# Nanobody binding to an actinomycete DUF1801 domain-containing protein

The site on this DUF1801 domain-containing protein from Actinomycetes poses a mixed chemical problem. Aromatic and aliphatic side chains lie beside charges of both signs and a glycine-rich loop, so a binder must cover nonpolar surface while compensating any polar groups it takes out of water. The binder here is a nanobody (VHH) of 121 residues. All structures and binding effects below are computed, not measured.

Target sequence: MDAHEYVAAVPETHRALFERVDRLLREGRDDLETDLSYGILRYRRPGPARARRPALYLGVWEHGVSLYGWSADRDGGFGERHPDLLGGRGTLKLTQARAGEVPDEDLRALFAAALDGPQG

Starting nanobody: QVQLVESGGGLVQAGDSLRLSCAASGLTFSKYALGWFRQAPGREREFVASISWSGETEYGTDSVKGRFAISRDNAKNTMYLQMNSLKPEDTAVYYCAADPDDNSKPFFKYWGQGTQVTVSS

Predicted complex (target, then binder):
Amino acid sequence: MDAHEYVAAVPETHRALFERVDRLLREGRDDLETDLSYGILRYRRPGPARARRPALYLGVWEHGVSLYGWSADRDGGFGERHPDLLGGRGTLKLTQARAGEVPDEDLRALFAAALDGPQG
Amino acid sequence: QVQLVESGGGLVQAGDSLRLSCAASGLTFSKYALGWFRQAPGREREFVASISWSGETEYGTDSVKGRFAISRDNAKNTMYLQMNSLKPEDTAVYYCAADPDDNSKPFFKYWGQGTQVTVSS
């Protein structure tokens, strides 16, 4: 399975939520690379194969979508605004019921911090 | 010291069944989400299945769904993967994994060293 096939297989019940998150990840990042890693989508900034590259992971599950790979200390303030949507080590869990609680602006800030921020 | 140890791998023919086991020391599985992953040579590690501490299951691909079944026996501190109707494409090293957070799949904290499953045609 490749990334195209993964996206095609997203269930109808989660399609709108997935497309919202995918759109916000890609806003202003026309060069974002997408492949599969651990069986879910990986969005990466371009770069050399051996270089550490900013990346985020998106998994579609029974509950909705989950986002991974961002840092709690560099999250654009997301954790302070939405502490009860977070699990464990920086997992953001978006269900159909709870996704409306999160403005697009808050997701944009998270994605900018994770993908566009300074390296150090 | 947390250790996860897989067993039950081997060489089988297409259409056969195998049951993998994962035993743990240094943690109590009843408080953990558990998972199985696999990695074929030259490929990225792939999510196969997970089971939450409350027993809810998730499977990675349509080709695995309906053929494989994850289960847990908390009294024995052991997790299983029942693999039926095996295909050559299922050939891989299979890893068990555990995490105290049900929301962490597929990024688990603890991993086994793997067991080889080879399915010949």

Numbering runs sequentially along each chain and follows no antibody scheme. Every mutation is in the nanobody, and each round starts from the parent, the best design so far.

## CDR3 at the aromatic patch and glycine-rich loop

Round 1 makes p.Asp101Ser/p.Lys105Ala in CDR3. Asp101 hydrogen-bonds to the backbone of target Gly88, while Lys105 rests against target Trp61 and bonds through its backbone to target Tyr68. The variant is predicted to bind more loosely than the parent and is dropped. It has no reliable bound pose. Both side chains shorten and may lose their reach, but their effects cannot be separated.

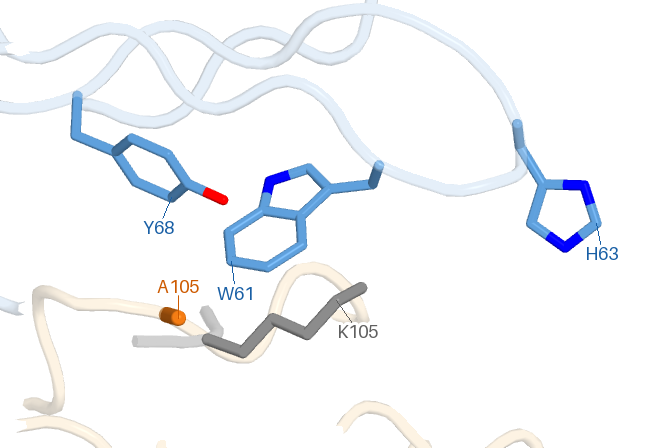
Position 105 in p.Lys105Ala, with the old side chain gray, the new one orange, and target Trp61, His63 and Tyr68 blue. These views use one predicted model apiece and draw its polar contacts as dashes; a bond that most other predictions lack is treated as absent in the text.

Round 2 makes p.Phe107Gly/p.Phe108Met. Phe107 sits among target Tyr38, Ile40, Tyr57 and Tyr68, its backbone hydrogen-bonded to target Arg89, which Phe108 only grazes. The pair seems to diminish predicted affinity and is discarded. The variant cannot be placed with confidence. Glycine would leave the aromatic patch uncovered and loosen the loop, though the methionine may contribute too.

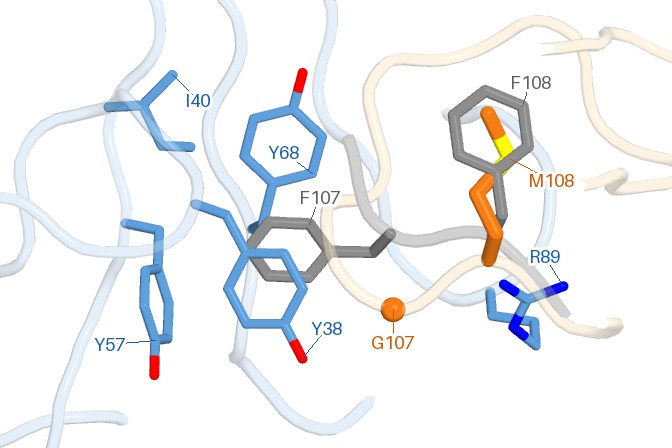
The p.Phe107Gly/p.Phe108Met variant laid onto the parent's pose, with target Tyr38, Ile40, Tyr57, Tyr68 and Arg89.

Round 3 examines p.Trp53Arg/p.Asn103Asp. Trp53 in CDR2 has no stable target contact, and Asn103 in CDR3 hydrogen-bonds to target Lys93. Predicted binding is enhanced, and the variant becomes the parent. Asp103 forms a salt bridge with Lys93, fits against target Gly87 and Thr91, and makes a backbone hydrogen bond to Thr91. Arg53 finds no steady partner. Adding a negative charge beside a lysine with little change in shape is the likelier cause, although neither mutation is tested alone.

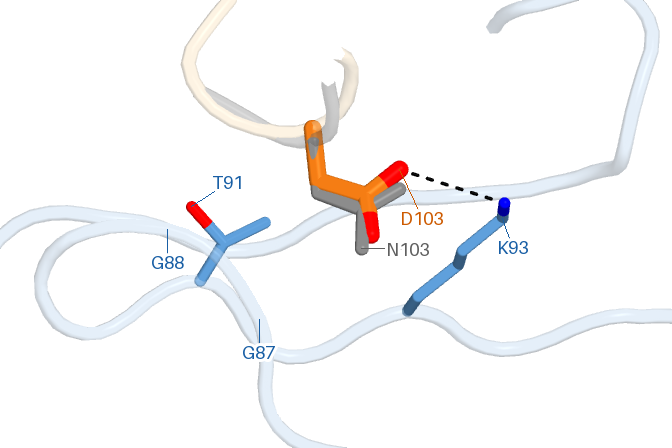
The p.Asn103Asp mutation with target Gly87, Gly88, Thr91 and Lys93.

Round 4 makes p.Asp103Asn/p.Lys105Pro, at the salt bridge to target Lys93 and the contacts with target Trp61 and Tyr68. Judged against the parent, the pair confers greatly diminished predicted binding and is not kept. No dependable pose emerges. Asparagine gives up the charge pairing, and proline restricts the backbone and lacks an amide hydrogen, so both could plausibly hurt.

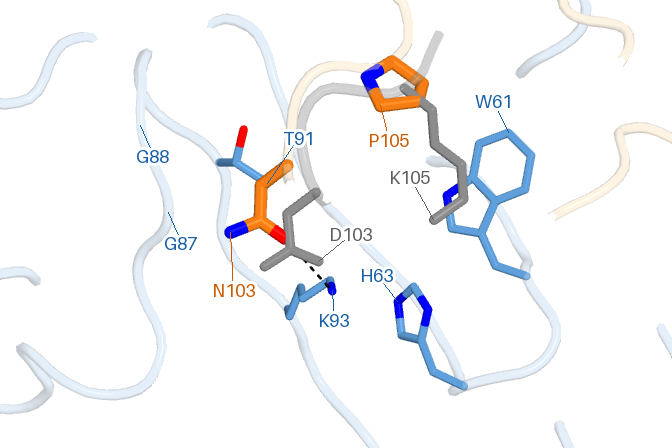
The p.Asp103Asn/p.Lys105Pro pair with target Trp61, His63, Gly87, Gly88, Thr91 and Lys93.

## CDR2 at target Trp61 and Glu62

Round 5 makes p.Glu58Tyr. Glu58 in CDR2 lies against target Trp61 and Glu62 and hydrogen-bonds to the Glu62 backbone. Binding is expected to be far looser, so the parent stays. The variant's placement is uncertain. A tyrosine might in principle stack with tryptophan, but its rigid ring probably cannot fit here while preserving the hydrogen bond.

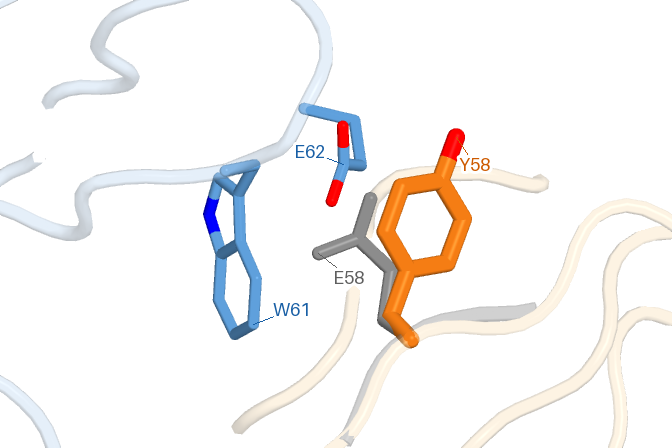
The p.Glu58Tyr variant laid onto the parent's pose, with target Trp61 and Glu62.

Round 6 makes p.Glu58Asp/p.Pro100Asp, changing the same glutamate and a CDR3 proline with no lasting target contact. The pair appears to enhance modelled affinity, and both mutations are carried forward. Asp58 retains the glutamate's contacts, though it lies near the like charge of target Glu62. Asp100 just brushes target Arg89, and binder Lys109 now approaches that arginine too. These contacts do not clearly explain the gain. A shorter, less flexible acid at 58 or more negative charge near Arg89 might help.

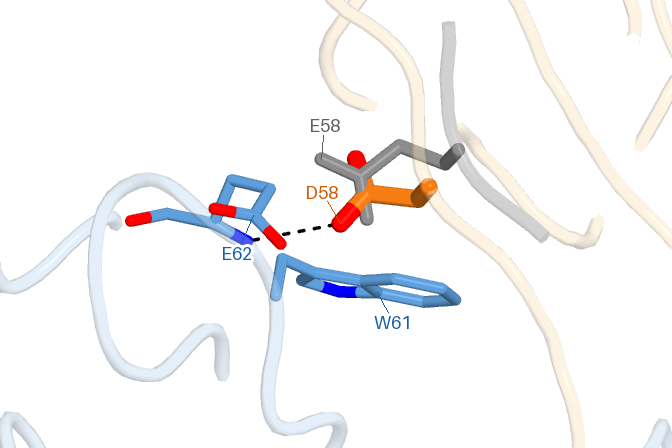
The p.Glu58Asp mutation with target Trp61 and Glu62.

## CDR3 around target Arg89 and Tyr38

Round 7 examines p.Ser104His/p.Pro106Gln. Ser104 hydrogen-bonds to target Arg89, and Pro106 nestles against target Tyr38, Ile40 and Trp61. Predicted binding is sharply diminished, and the parent is retained. The new contacts cannot be assigned reliably. Glutamine brings a flexible polar chain to a surface that probably prefers proline's compact ring, and histidine may crowd position 104.

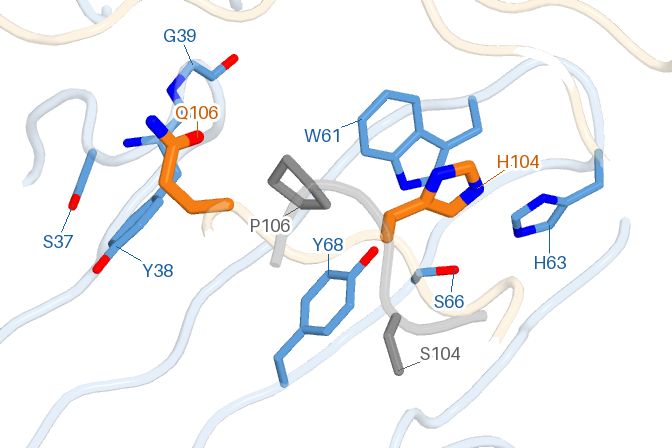
The p.Ser104His/p.Pro106Gln variant laid onto the parent's pose, with target residues including Tyr38, Trp61, His63 and Tyr68.

Round 8 makes p.Lys109Trp, replacing a lysine whose positive charge lies close to target Arg89. Relative to the parent, it confers much weaker predicted binding and is dropped. Trp109 makes no consistent target contact, and the backbone hydrogen bond from binder Phe107 to Arg89 disappears. The bulky indole may shift the loop, costing more than any relief of charge repulsion returns.

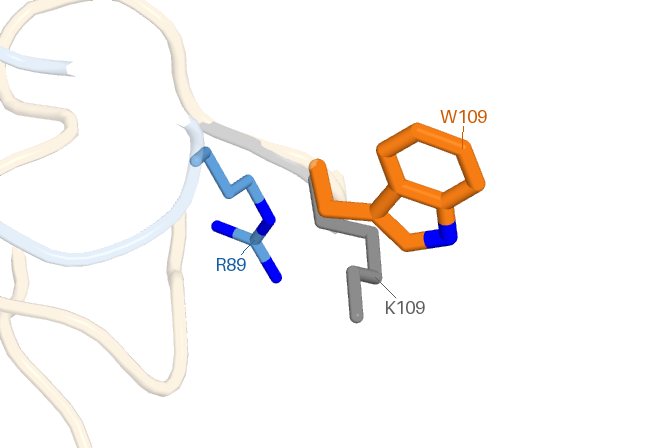
The p.Lys109Trp mutation with target Arg89.

Round 9 makes p.Asp101Ile/p.Phe107Ala. In this parent, Asp101 touches target Gly88 and hydrogen-bonds to the backbones of Gly88 and Arg89, while Phe107 covers target Ile40 and the neighbouring tyrosines. The variant is computed to bind far more loosely and is discarded. It settles into no convincing pose. Isoleucine's side chain cannot accept hydrogen bonds and alanine cannot fill a phenyl ring's space, so polar and nonpolar anchors probably weaken together.

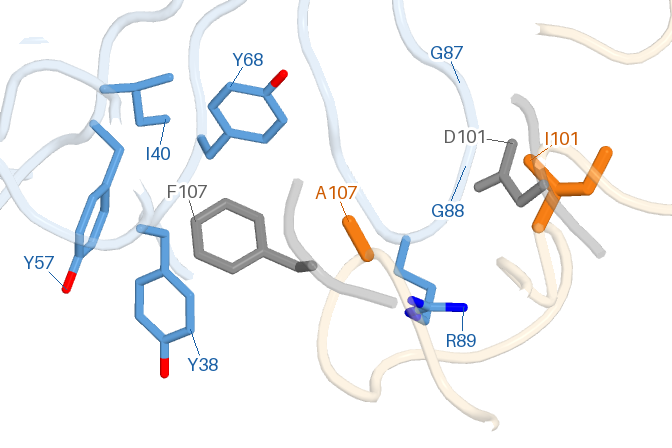
The p.Asp101Ile/p.Phe107Ala variant laid onto the parent's pose, with target residues including Tyr38, Ile40, Tyr57, Tyr68, Gly88 and Arg89.

Round 10 makes p.Ser104Arg/p.Pro106Phe, replacing the serine bonded to target Arg89 and the proline on the aromatic patch. The pair seems to cut predicted affinity severely and is not kept. The bound arrangement is unresolved. Arg104 could repel Arg89, while phenylalanine, though hydrophobic, is larger than proline and lacks its backbone constraint.

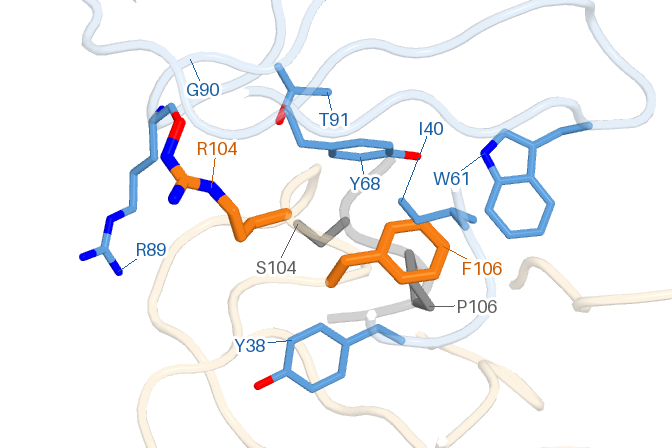
The p.Ser104Arg/p.Pro106Phe pair with target residues including Tyr38, Ile40, Trp61, Tyr68 and Arg89.

## The contacts at target Glu62 and Gly87 to Lys93

Round 11 examines p.Asp58Leu. Asp58 touches target Trp61 and Glu62, bonding to the Glu62 backbone while sitting near its negative charge. Modelled binding is greatly diminished, and the parent stands. No trustworthy pose is found. Leucine is roughly similar in shape and removes the repulsion, so the result suggests that polar bonding matters more here.

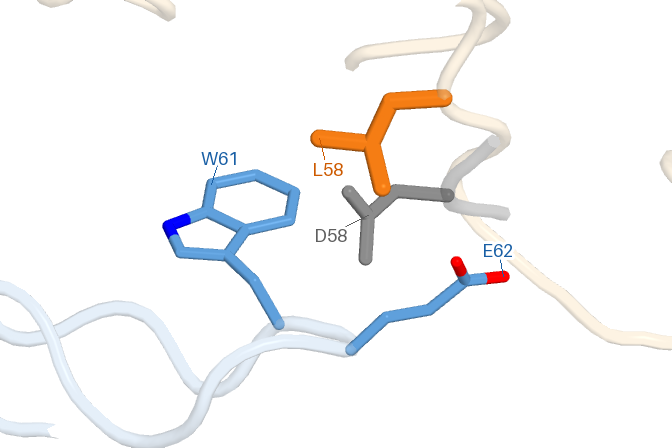
The p.Asp58Leu mutation with target Trp61 and Glu62.

Round 12 makes p.Asp103Leu/p.Phe107Lys. Asp103 pairs with target Lys93 and contacts target Gly87 and Thr91, and Phe107 occupies the aromatic patch. Compared with the parent, the pair confers far poorer predicted binding and is dropped. With no secure pose to inspect, the likely reading is a double mismatch: a nonpolar group faces a charge, and a charge faces a largely nonpolar surface.

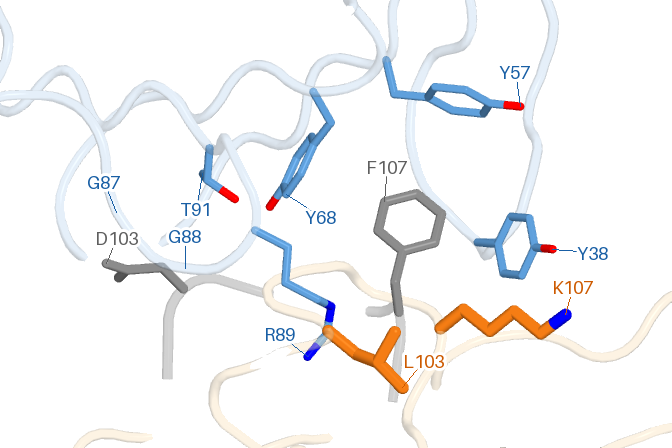
The p.Asp103Leu/p.Phe107Lys variant laid onto the parent's pose, with target residues including Tyr38, Tyr57, Tyr68, Gly87 and Thr91.

Round 13 makes p.Ser104Asn, at the serine that hydrogen-bonds to target Arg89. The variant is predicted to bind more tightly and becomes the parent. Asn104 lies against target Gly88 and Arg89 and hydrogen-bonds to the Arg89 backbone. The gain belongs to this single mutation, probably because the slightly longer, neutral amide reaches main-chain groups that the glycines leave accessible.

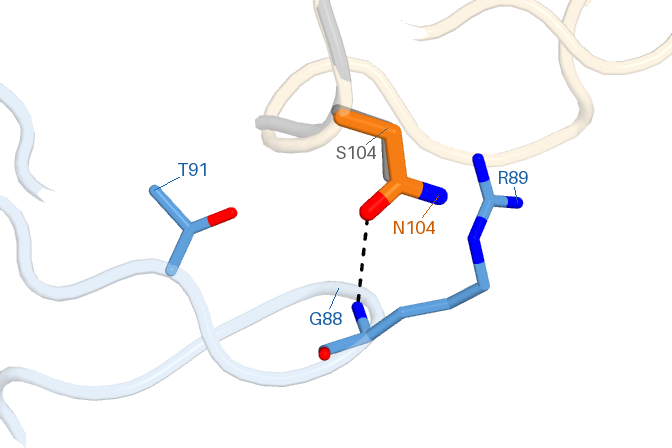
The p.Ser104Asn mutation with target Gly88, Arg89 and Thr91.

Round 14 makes p.Asp58Ser, replacing the aspartate that meets target Trp61 and bonds to the backbone of target Glu62. It appears to lower computed affinity and is discarded. Ser58 only skims Glu62, with neither the hydrogen bond nor the Trp61 contact. Serine is polar but apparently too short.

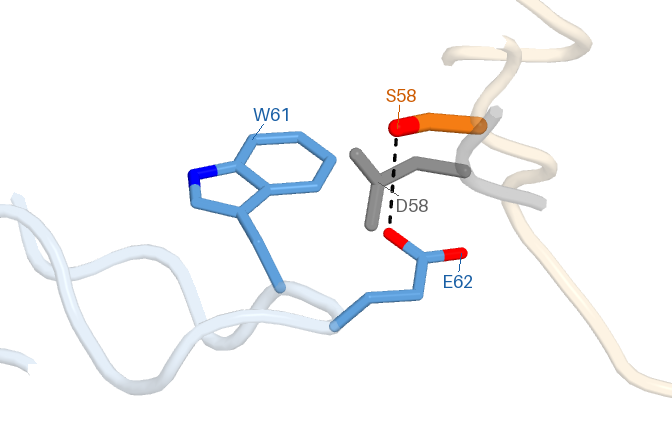
The p.Asp58Ser mutation with target Trp61 and Glu62.

Round 15 examines p.Asp103Ala/p.Asn104Gly. Asp103 engages target Gly87, Thr91 and Lys93, and Asn104 engages target Gly88 and Arg89. Predicted binding is strongly diminished, and the parent remains. The variant has no well-defined pose. Losing both the carboxylate and the amide probably releases the target loop, and glycine may add unwanted flexibility.

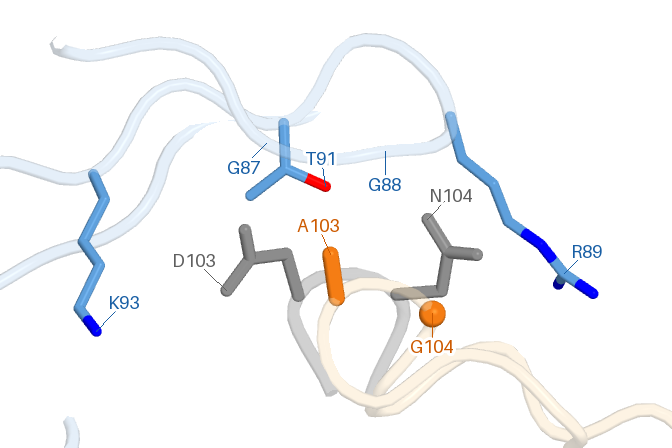
The p.Asp103Ala/p.Asn104Gly pair with target Gly87, Gly88, Arg89, Thr91 and Lys93.

## The whole interface

The best design comes from round 13 and carries p.Trp53Arg/p.Glu58Asp/p.Pro100Asp/p.Asn103Asp/p.Ser104Asn. It is predicted to bind far better than the starting nanobody, with moderate confidence in the modelled interface.

Final nanobody: QVQLVESGGGLVQAGDSLRLSCAASGLTFSKYALGWFRQAPGREREFVASISRSGETDYGTDSVKGRFAISRDNAKNTMYLQMNSLKPEDTAVYYCAADDDDDNKPFFKYWGQGTQVTVSS

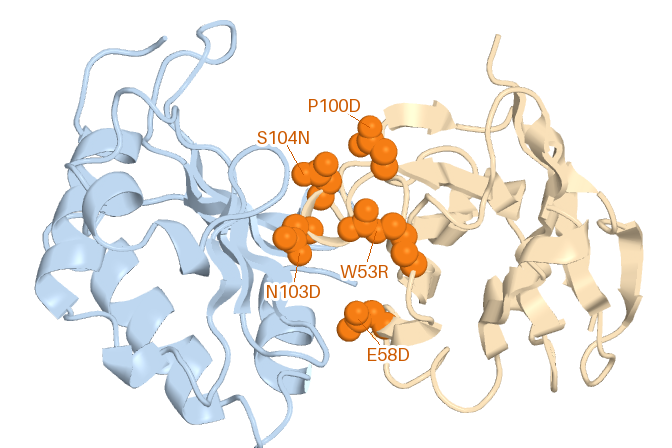
The final complex, with the target pale blue, the binder pale orange and the side chains that differ from the start as orange spheres.

The predictions favor a CDR3 that serves two surfaces. On the target's patch of Tyr38, Ile40, Tyr57, Trp61 and Tyr68, they favor the binder's long Lys105, compact Pro106 and aromatic Phe107, although these are only ever changed in pairs of mutations. Along target Gly87 to Lys93, they favor short polar side chains: binder Asp101 by Gly88, Asp103 opposite Lys93, and Asn104 at the Arg89 backbone. Binder Asp99, never mutated, adds a salt bridge to Arg89.

Outside CDR3, they favor an acid at binder position 58 that reaches the backbone of target Glu62, despite the nearby like charge. Framework Phe47, Thr61 and Lys65 contact target Trp61, Met1 and Glu62 respectively but are untested, and Arg53 and Asp100 have no isolated benefit.

The predictions disfavor an aromatic, aliphatic or very short side chain at 58, tryptophan at 109, and combinations that remove the charge at 103 or replace Pro106 or Phe107.